The target was the universal stress protein of Thermodesulfobacterium geofontis.

Target sequence: MIGKATSPVTVVPAEASLILEKVLLATDGSVYSQKASLWAIGFCQKLGNILLVLSVAKTENGVSFAEECVKSAEEKAKNQGVKTESLILKGEPFEKILETSSQKGIDLIVMGCKGKTGIEKILMGSLTERVIEDSKASVVVLK

Starting minibinder sequence: SIRYAFTVNYRGHTVSIRLVVRETEHKVIITGELRDDGRVQEIMIAFNKREGENALDVQRRRRQATIFMLTQGIELLLQ

Co-folded model of the target and the binder:
Amino acid sequence: MIGKATSPVTVVPAEASLILEKVLLATDGSVYSQKASLWAIGFCQKLGNILLVLSVAKTENGVSFAEECVKSAEEKAKNQGVKTESLILKGEPFEKILETSSQKGIDLIVMGCKGKTGIEKILMGSLTERVIEDSKASVVVLK
Amino acid sequence: SIRYAFTVNYRGHTVSIRLVVRETEHKVIITGELRDDGRVQEIMIAFNKREGENALDVQRRRRQATIFMLTQGIELLLQ
Repeated sequence: MIGKATSPVTVVPAEASLILEKVLLATDGSVYSQKASLWAIGFCQKLGNILLVLSVAKTENGVSFAEECVKSAEEKAKNQGVKTESLILKGEPFEKILETSSQKGIDLIVMGCKGKTGIEKILMGSLTERVIEDSKASVVVLK
Repeated sequence: SIRYAFTVNYRGHTVSIRLVVRETEHKVIITGELRDDGRVQEIMIAFNKREGENALDVQRRRRQATIFMLTQGIELLLQ
């Protein structure tokens, strides 16, 4: 089996079809978002992109935790040589993710997803599904 | 939706892949489940269709997005 493992696994630049230059990581600090954080950092490291890190607190009580989420992602990114810009916002997460994406011209939103196992199941009413539905940016979800 | 099931060989691993492709008026959503020896990685990408984009252009971009998603999913699976 000559060459079968080398060509299909090369990352294809999305210059004409997928624009992936400005990357937003939406993180809530859960185990579901930790894999997304590591992926986004690694992706930006490979392409030399700056990673925008966003955490949204629904209320003032959640701001300290949101700060910890951003700080954790910043430290991991720094350890990989990835420059970050960070935001902590208050409000409904899906609204703030979409607003930030639009205002910052985000090409790719990266997020984790809590949900049932299996690719045939549709996540209804979840933050992830709402972001996918309304986002003009491409969205990558890791579970 | 359209469903695919196949395998790829990568660095001595045989990775089992299931894909579900959903296409709406405005979006293409590709969900992948990748398996190797009990390990599982799920990954999804969604992108917007461009206004006035013909079916061939959408198909080309879908192919590129699928290759991207699978490459990233395999790398995560085998870490």

All structures and binding outcomes described here were computed from models of the complex, not measured.

## Variant 1: positions 41 and 45

With binder glutamine 41 changed to arginine and isoleucine 45 to lysine, the binder was predicted to grip the target far less tightly. Both positions lay on its fourth strand, which paired with a target strand. Gln41 had hydrogen-bonded to target Lys35, and Ile45 had rested against target Val140. The variant could not be placed reliably. A positive charge near a lysine or against a nonpolar side chain could each have been costly.

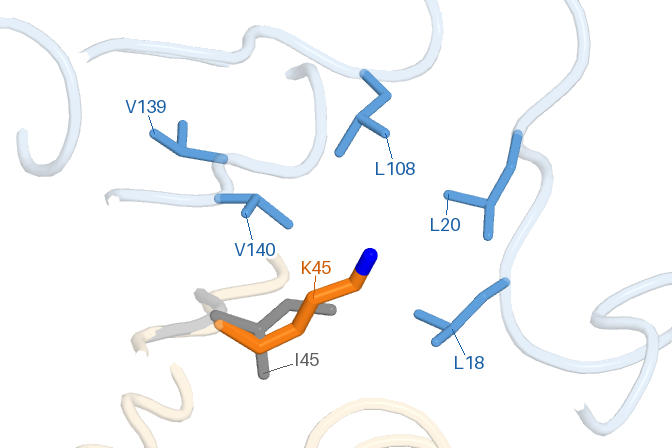
Isoleucine 45 to lysine, overlaid on the parent's pose near target Leu18, Val139 and Val140, with the old side chain gray, the new one orange and target residues blue. In every panel, a dashed line is a polar contact in that particular model; only those that persist from model to model count as bonds in the text.

## Variant 2: positions 3 and 75

Changing arginine 3 to aspartate and glutamate 75 to methionine would probably compromise binding severely. Arg3, on the binder's first strand, had formed a salt bridge with target Glu120, and Glu75, on its helix, another with target Lys46. No dependable pose emerged. Aspartate would face a like charge and methionine could not form an ion pair, but their effects were not separated.

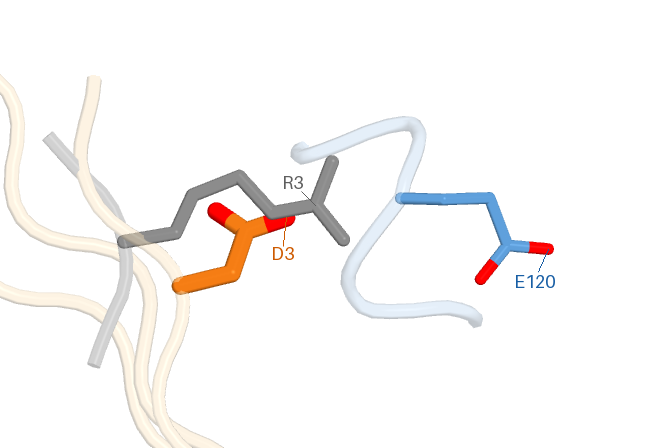
Arginine 3 to aspartate, with target Glu120.

## Variant 3: position 41

The glutamine 41 to tryptophan variant was predicted to bind about as tightly as the parent sequence. The hydrogen bond to target Lys35 gave way to contact between the indole ring and target Leu142. As the pose shifted, binder Leu76 reached target Leu38, while binder Gln72 lost its hydrogen bond to target Trp39. Nonpolar gains apparently offset polar losses, and the mutation was not kept.

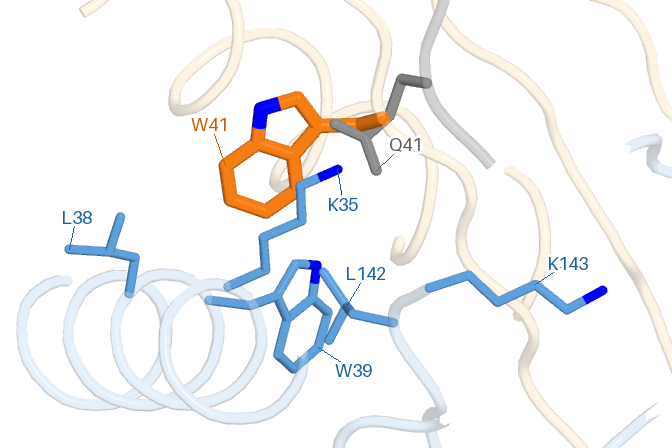
Glutamine 41 to tryptophan, with target Lys35, Trp39 and Leu142.

## Variant 4: positions 3 and 46

The form carrying arginine 3 to histidine and alanine 46 to glycine performed far worse than the parent sequence in the models. Its placement was uncertain. Histidine, shorter and mostly uncharged, was unlikely to preserve the salt bridge to target Glu120. Binder Ala46 had shared a backbone hydrogen bond with target Val139, which glycine could also make, though its flexibility might loosen the fourth strand. Either mutation could have been responsible.

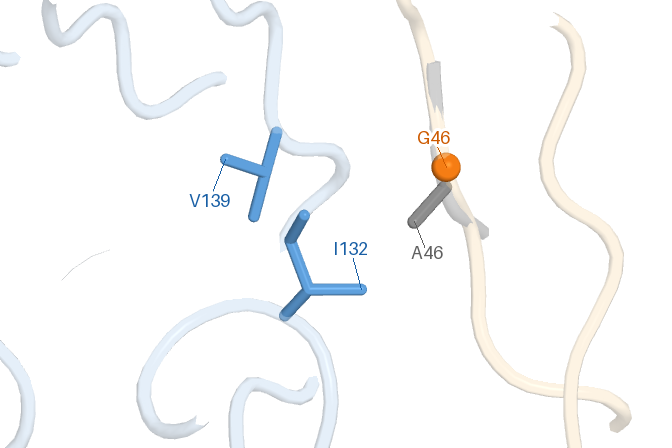
Alanine 46 to glycine, with target Ile132 and Val139.

## Variant 5: positions 43 and 75

With isoleucine 43 changed to alanine and glutamate 75 to tyrosine, the predicted grip was much weaker. Ile43 had leaned from the binder's fourth strand onto target Leu142, and Glu75 had paired with target Lys46. The model settled on no clear arrangement, perhaps because nonpolar bulk and a complementary charge were removed together.

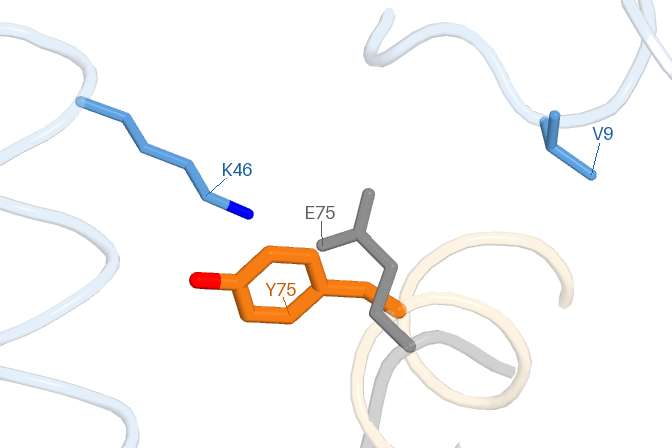
Glutamate 75 to tyrosine, overlaid on the parent's pose near target Val9 and Lys46.

## Variant 6: position 60

Changing arginine 60 to leucine would probably leave binding essentially untouched. Neither side chain at this position on the binder's helix made lasting contact with the target, which plausibly explained the indifference to charge. The parent sequence was retained.

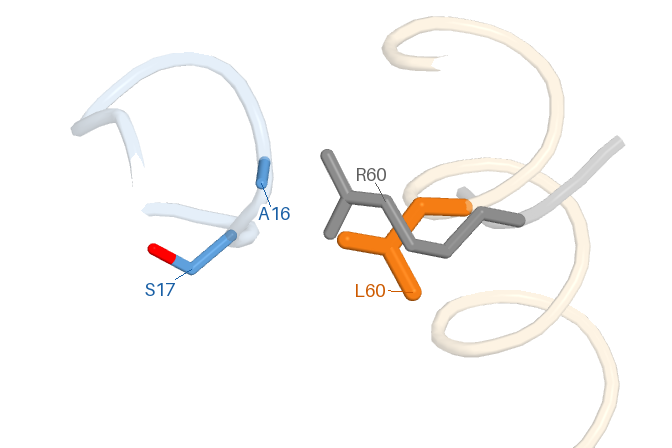
Arginine 60 to leucine, with target Ala16 and Ser17.

## Variant 7: positions 18 and 42

The variant combining arginine 18 to tyrosine with glutamate 42 to leucine was predicted to bind far less tightly than the parent sequence. Arg18, on the binder's second strand, had only grazed target Ile119. Glu42, on the fourth, had hydrogen-bonded to the backbone of target Gly118 and held target Lys143 through a salt bridge and backbone pairing. With no trustworthy pose, this variant alone could not show which mutation mattered.

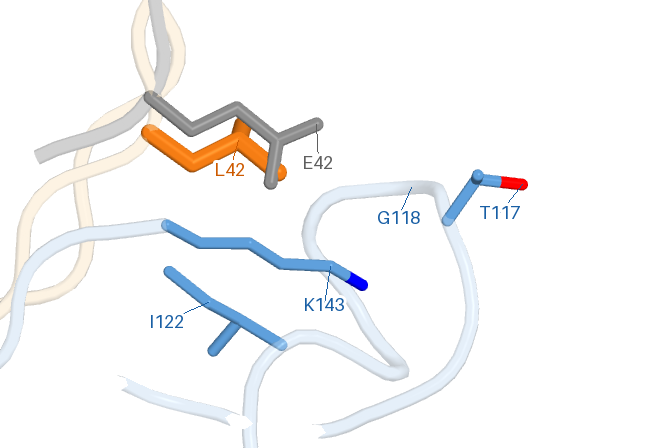
Glutamate 42 to leucine, with target Gly118, Ile122 and Lys143.

## Variant 8: position 42

On its own, glutamate 42 to leucine performed better than the parent sequence in the models. The salt bridge to target Lys143 and the bond to target Gly118 disappeared. In a shifted pose, however, Leu42 kept the backbone pairing and side-chain contact with Lys143 and added contact with target Ile122.

Covering nonpolar surface seemed to be worth more here than the ion pair, which must pay to shed water. The result also implicated Tyr18, alone or in combination, in the preceding loss. This variant became the parent sequence.

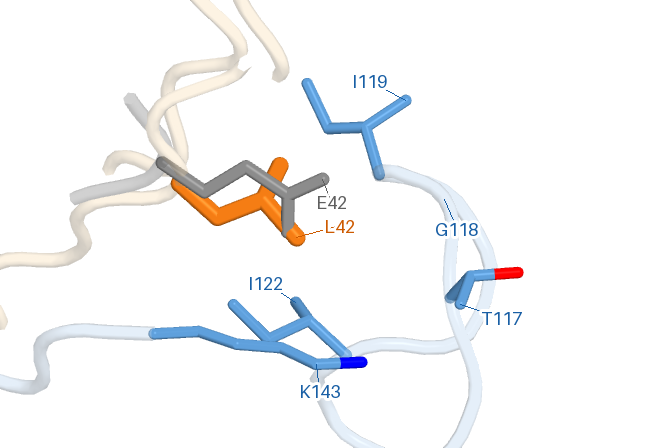
Glutamate 42 to leucine, with target Ile119, Ile122 and Lys143.

## Variant 9: position 44

The methionine 44 to glutamine form was expected to grip the target far less tightly. Met44, on the binder's fourth strand, had nestled among target Leu123, Ile132 and Val141 while pairing with the Val141 backbone. The variant had no well-defined pose. Glutamine is similar in length, so the likely problem was a polar amide in nonpolar surroundings.

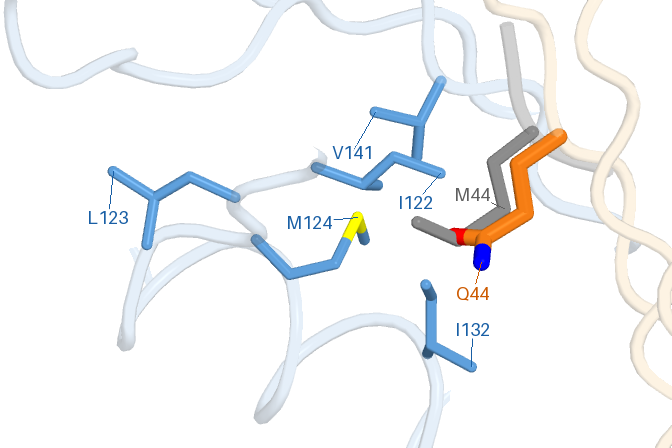
Methionine 44 to glutamine, with target Leu123, Ile132 and Val141.

## Variant 10: positions 45 and 74

Changing isoleucine 45 to proline and isoleucine 74 to leucine would probably damage binding severely. Binder Ile45 had lain against target Val140, whereas Ile74, on the helix, had no persistent target contact. The complex could not be modeled with confidence. Proline lacks an amide hydrogen and distorts strands, making it the likelier cause, though it was not tested alone.

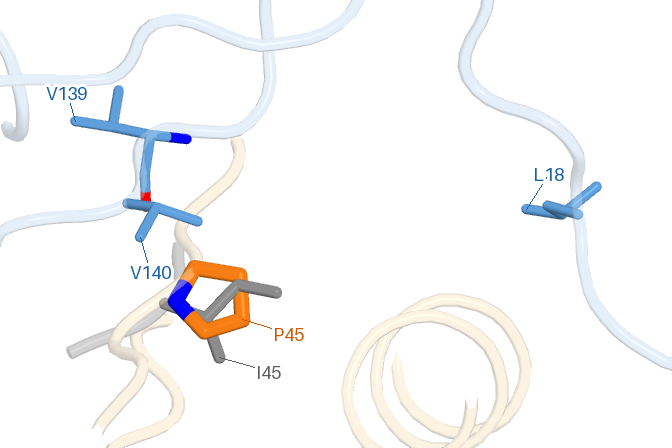
Isoleucine 45 to proline, with target Leu18, Val139 and Val140.

## Variant 11: position 31

The threonine 31 to asparagine variant was predicted to bind much less tightly than the parent sequence. Thr31, on the binder's third strand, had touched target Ile119, and asparagine did not maintain that contact. The pose moved, bringing binder Arg61 against target Ser17 without making up the loss. Threonine's methyl group and preference for strands probably suited this site better than an amide did.

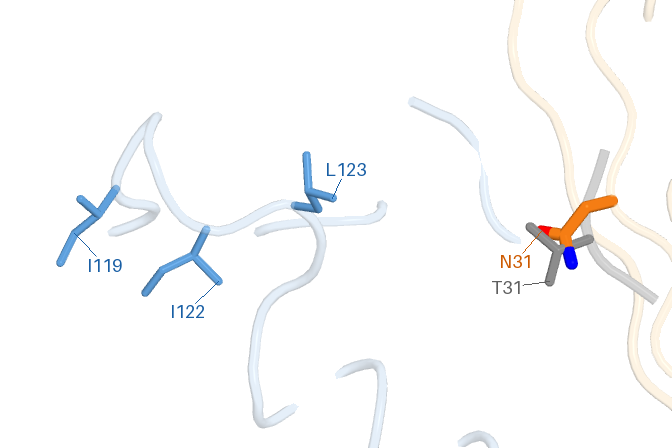
Threonine 31 to asparagine, with target Ile119, Ile122 and Leu123.

## Variant 12: positions 7 and 42

The form with threonine 7 to asparagine and leucine 42 to glutamate performed worse than the parent sequence in the models. Position 7, on the binder's first strand, had no stable target contact with either residue. Glu42 regained the salt bridge to target Lys143 but gave up target Ile122. Binder Ile29, Gln41 and Phe47 also lost touch with target Ile132, Lys35 and Leu18, respectively. This agreed with the preference for leucine in variant 8, although Asn7 may have contributed.

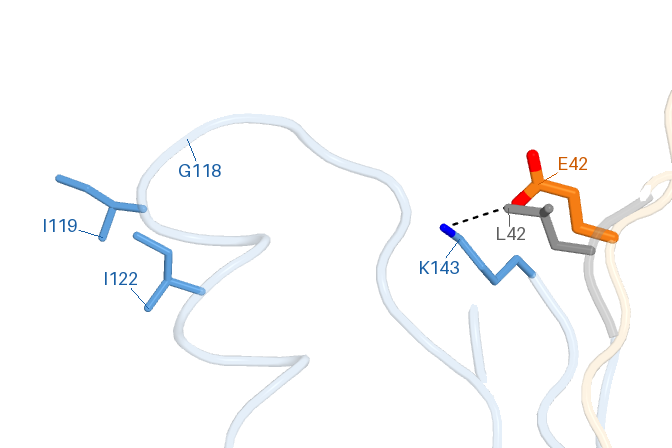
Leucine 42 to glutamate, with target Ile122 and Lys143.

## Variant 13: positions 7 and 44

With threonine 7 changed to serine and methionine 44 to glutamine, the computed grip was far weaker. No convincing pose was found. Binder Thr7 had no lasting target contact to lose, whereas Met44 had occupied the patch formed by target Leu123, Ile132 and Val141. Gln44 alone had sufficed for such a loss in variant 9, so little could be learned about serine.

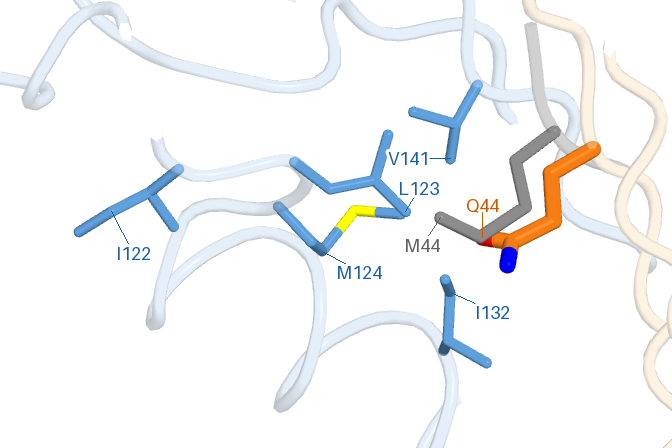
Methionine 44 to glutamine, with target Leu123, Ile132 and Val141.

## Variant 14: positions 1 and 68

Changing serine 1 to proline and phenylalanine 68 to histidine would probably improve binding greatly. The binder's first residue made no regular target contact in either form. On the helix, Phe68 had touched target Leu20, Trp39 and Phe43, and His68 retained Leu20 and Phe43.

The pose shifted so that binder Asp57 met target Ala16, Arg61 met target Ser17, and Gln64 hydrogen-bonded to the backbone of target Leu18. Binder Ile29, Gln41 and Asn48 lost contacts with target Ile132, Lys35 and Lys136, respectively. The smaller ring may have let the helix settle differently, but neither mutation was isolated. Both entered the parent sequence.

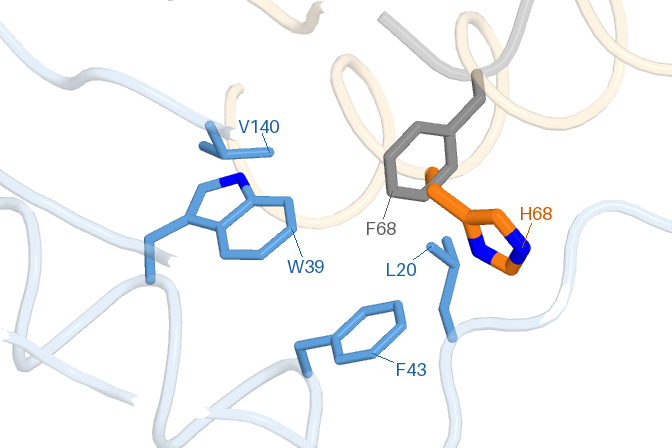
Phenylalanine 68 to histidine, with target Leu20, Trp39 and Phe43.

## Variant 15: positions 65 and 68

The variant with alanine 65 to asparagine and histidine 68 to aspartate was predicted to bind more tightly than the parent sequence. On the binder's helix, Ala65 had merely brushed target Leu18. Asn65 hydrogen-bonded to the backbone of target Ser17 and Leu18 and lay against target Leu20. Asp68 gave up Leu20 and scarcely reached target Phe43.

Binder Met69 gained a backbone hydrogen bond to target Trp39, and Ala46 met target Ile132. Binder Phe47 traded target Leu18 for Ser138, while Met44 lost side-chain contact with target Ile132 and Val141. An amide satisfying exposed backbone groups offered a plausible explanation for the gain, although the mutations were tested only together. Both were carried forward.

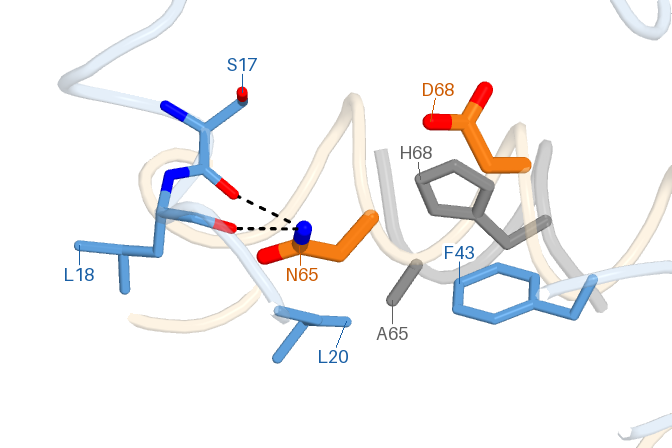
Alanine 65 to asparagine and histidine 68 to aspartate, with target Ser17, Leu18, Leu20 and Phe43.

## Variant 16: position 43

The isoleucine 43 to alanine form performed far worse than the parent sequence in the models. Binder Ile43 had fitted against target Trp39, Val140 and Leu142, whereas alanine only skimmed Val141 and Leu142. Binder Met44 recovered contact with target Val141, but Thr31, Gln64 and Met69 parted from target Ile119, Ser17 and Phe43, respectively. A methyl group was apparently too small to fill this site, which may also have contributed to the loss in variant 5.

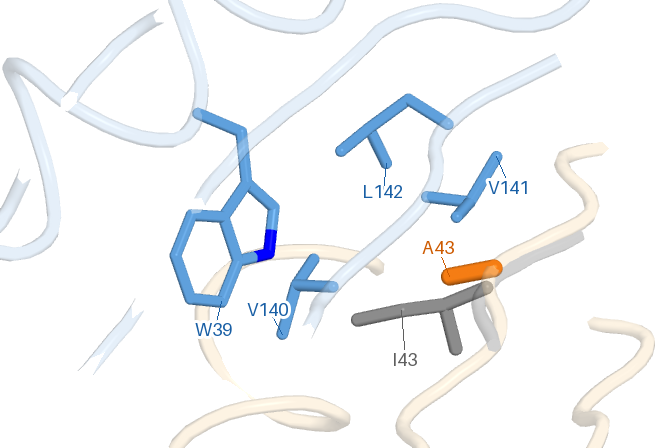
Isoleucine 43 to alanine, with target Trp39, Val140, Val141 and Leu142.

## What the predictions favored

The best design was variant 15, with a confidently modeled interface and far better predicted binding than the start. It carried serine 1 to proline, glutamate 42 to leucine, alanine 65 to asparagine and phenylalanine 68 to aspartate.

Final sequence: PIRYAFTVNYRGHTVSIRLVVRETEHKVIITGELRDDGRVQLIMIAFNKREGENALDVQRRRRQNTIDMLTQGIELLLQ

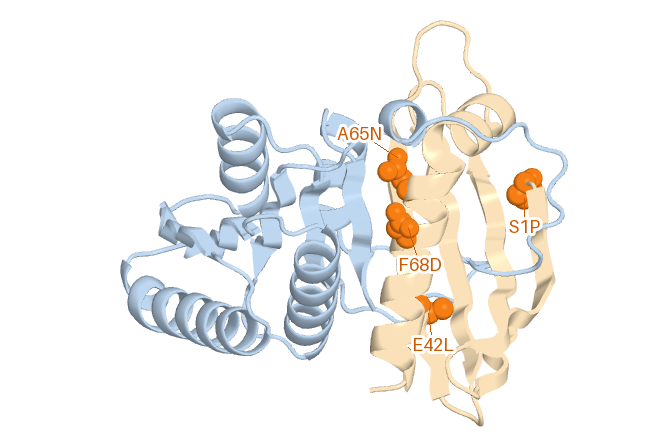
The final complex, with the target pale blue, the binder pale orange and side chains that differ from the start shown as orange spheres.

The predictions favored a binder strand paired through positions 42, 44 and 46 with the backbone of target Lys143, Val141 and Val139. Its side chains were best nonpolar: leucine over glutamate at 42, a bulky isoleucine at 43, and methionine over glutamine at 44, even though the Met44 side-chain contacts did not persist. On the neighboring binder strand, threonine at 31 suited target Ile119.

On the binder's helix, the best model used an amide at 65 to bond to the backbone of target Ser17 and Leu18, and Met69 to cover target Trp39 and Phe43. An aromatic ring at 68 was dispensable in that setting. Binder Arg3 and Glu75 kept their salt bridges to target Glu120 and Lys46, though their individual worth was not established.

The clearest changes to avoid in the binder were alanine at 43, glutamine at 44 and asparagine at 31. Lysine or proline at 45, glycine at 46 and tyrosine at 18 were also suspect, on the weaker evidence of paired mutations.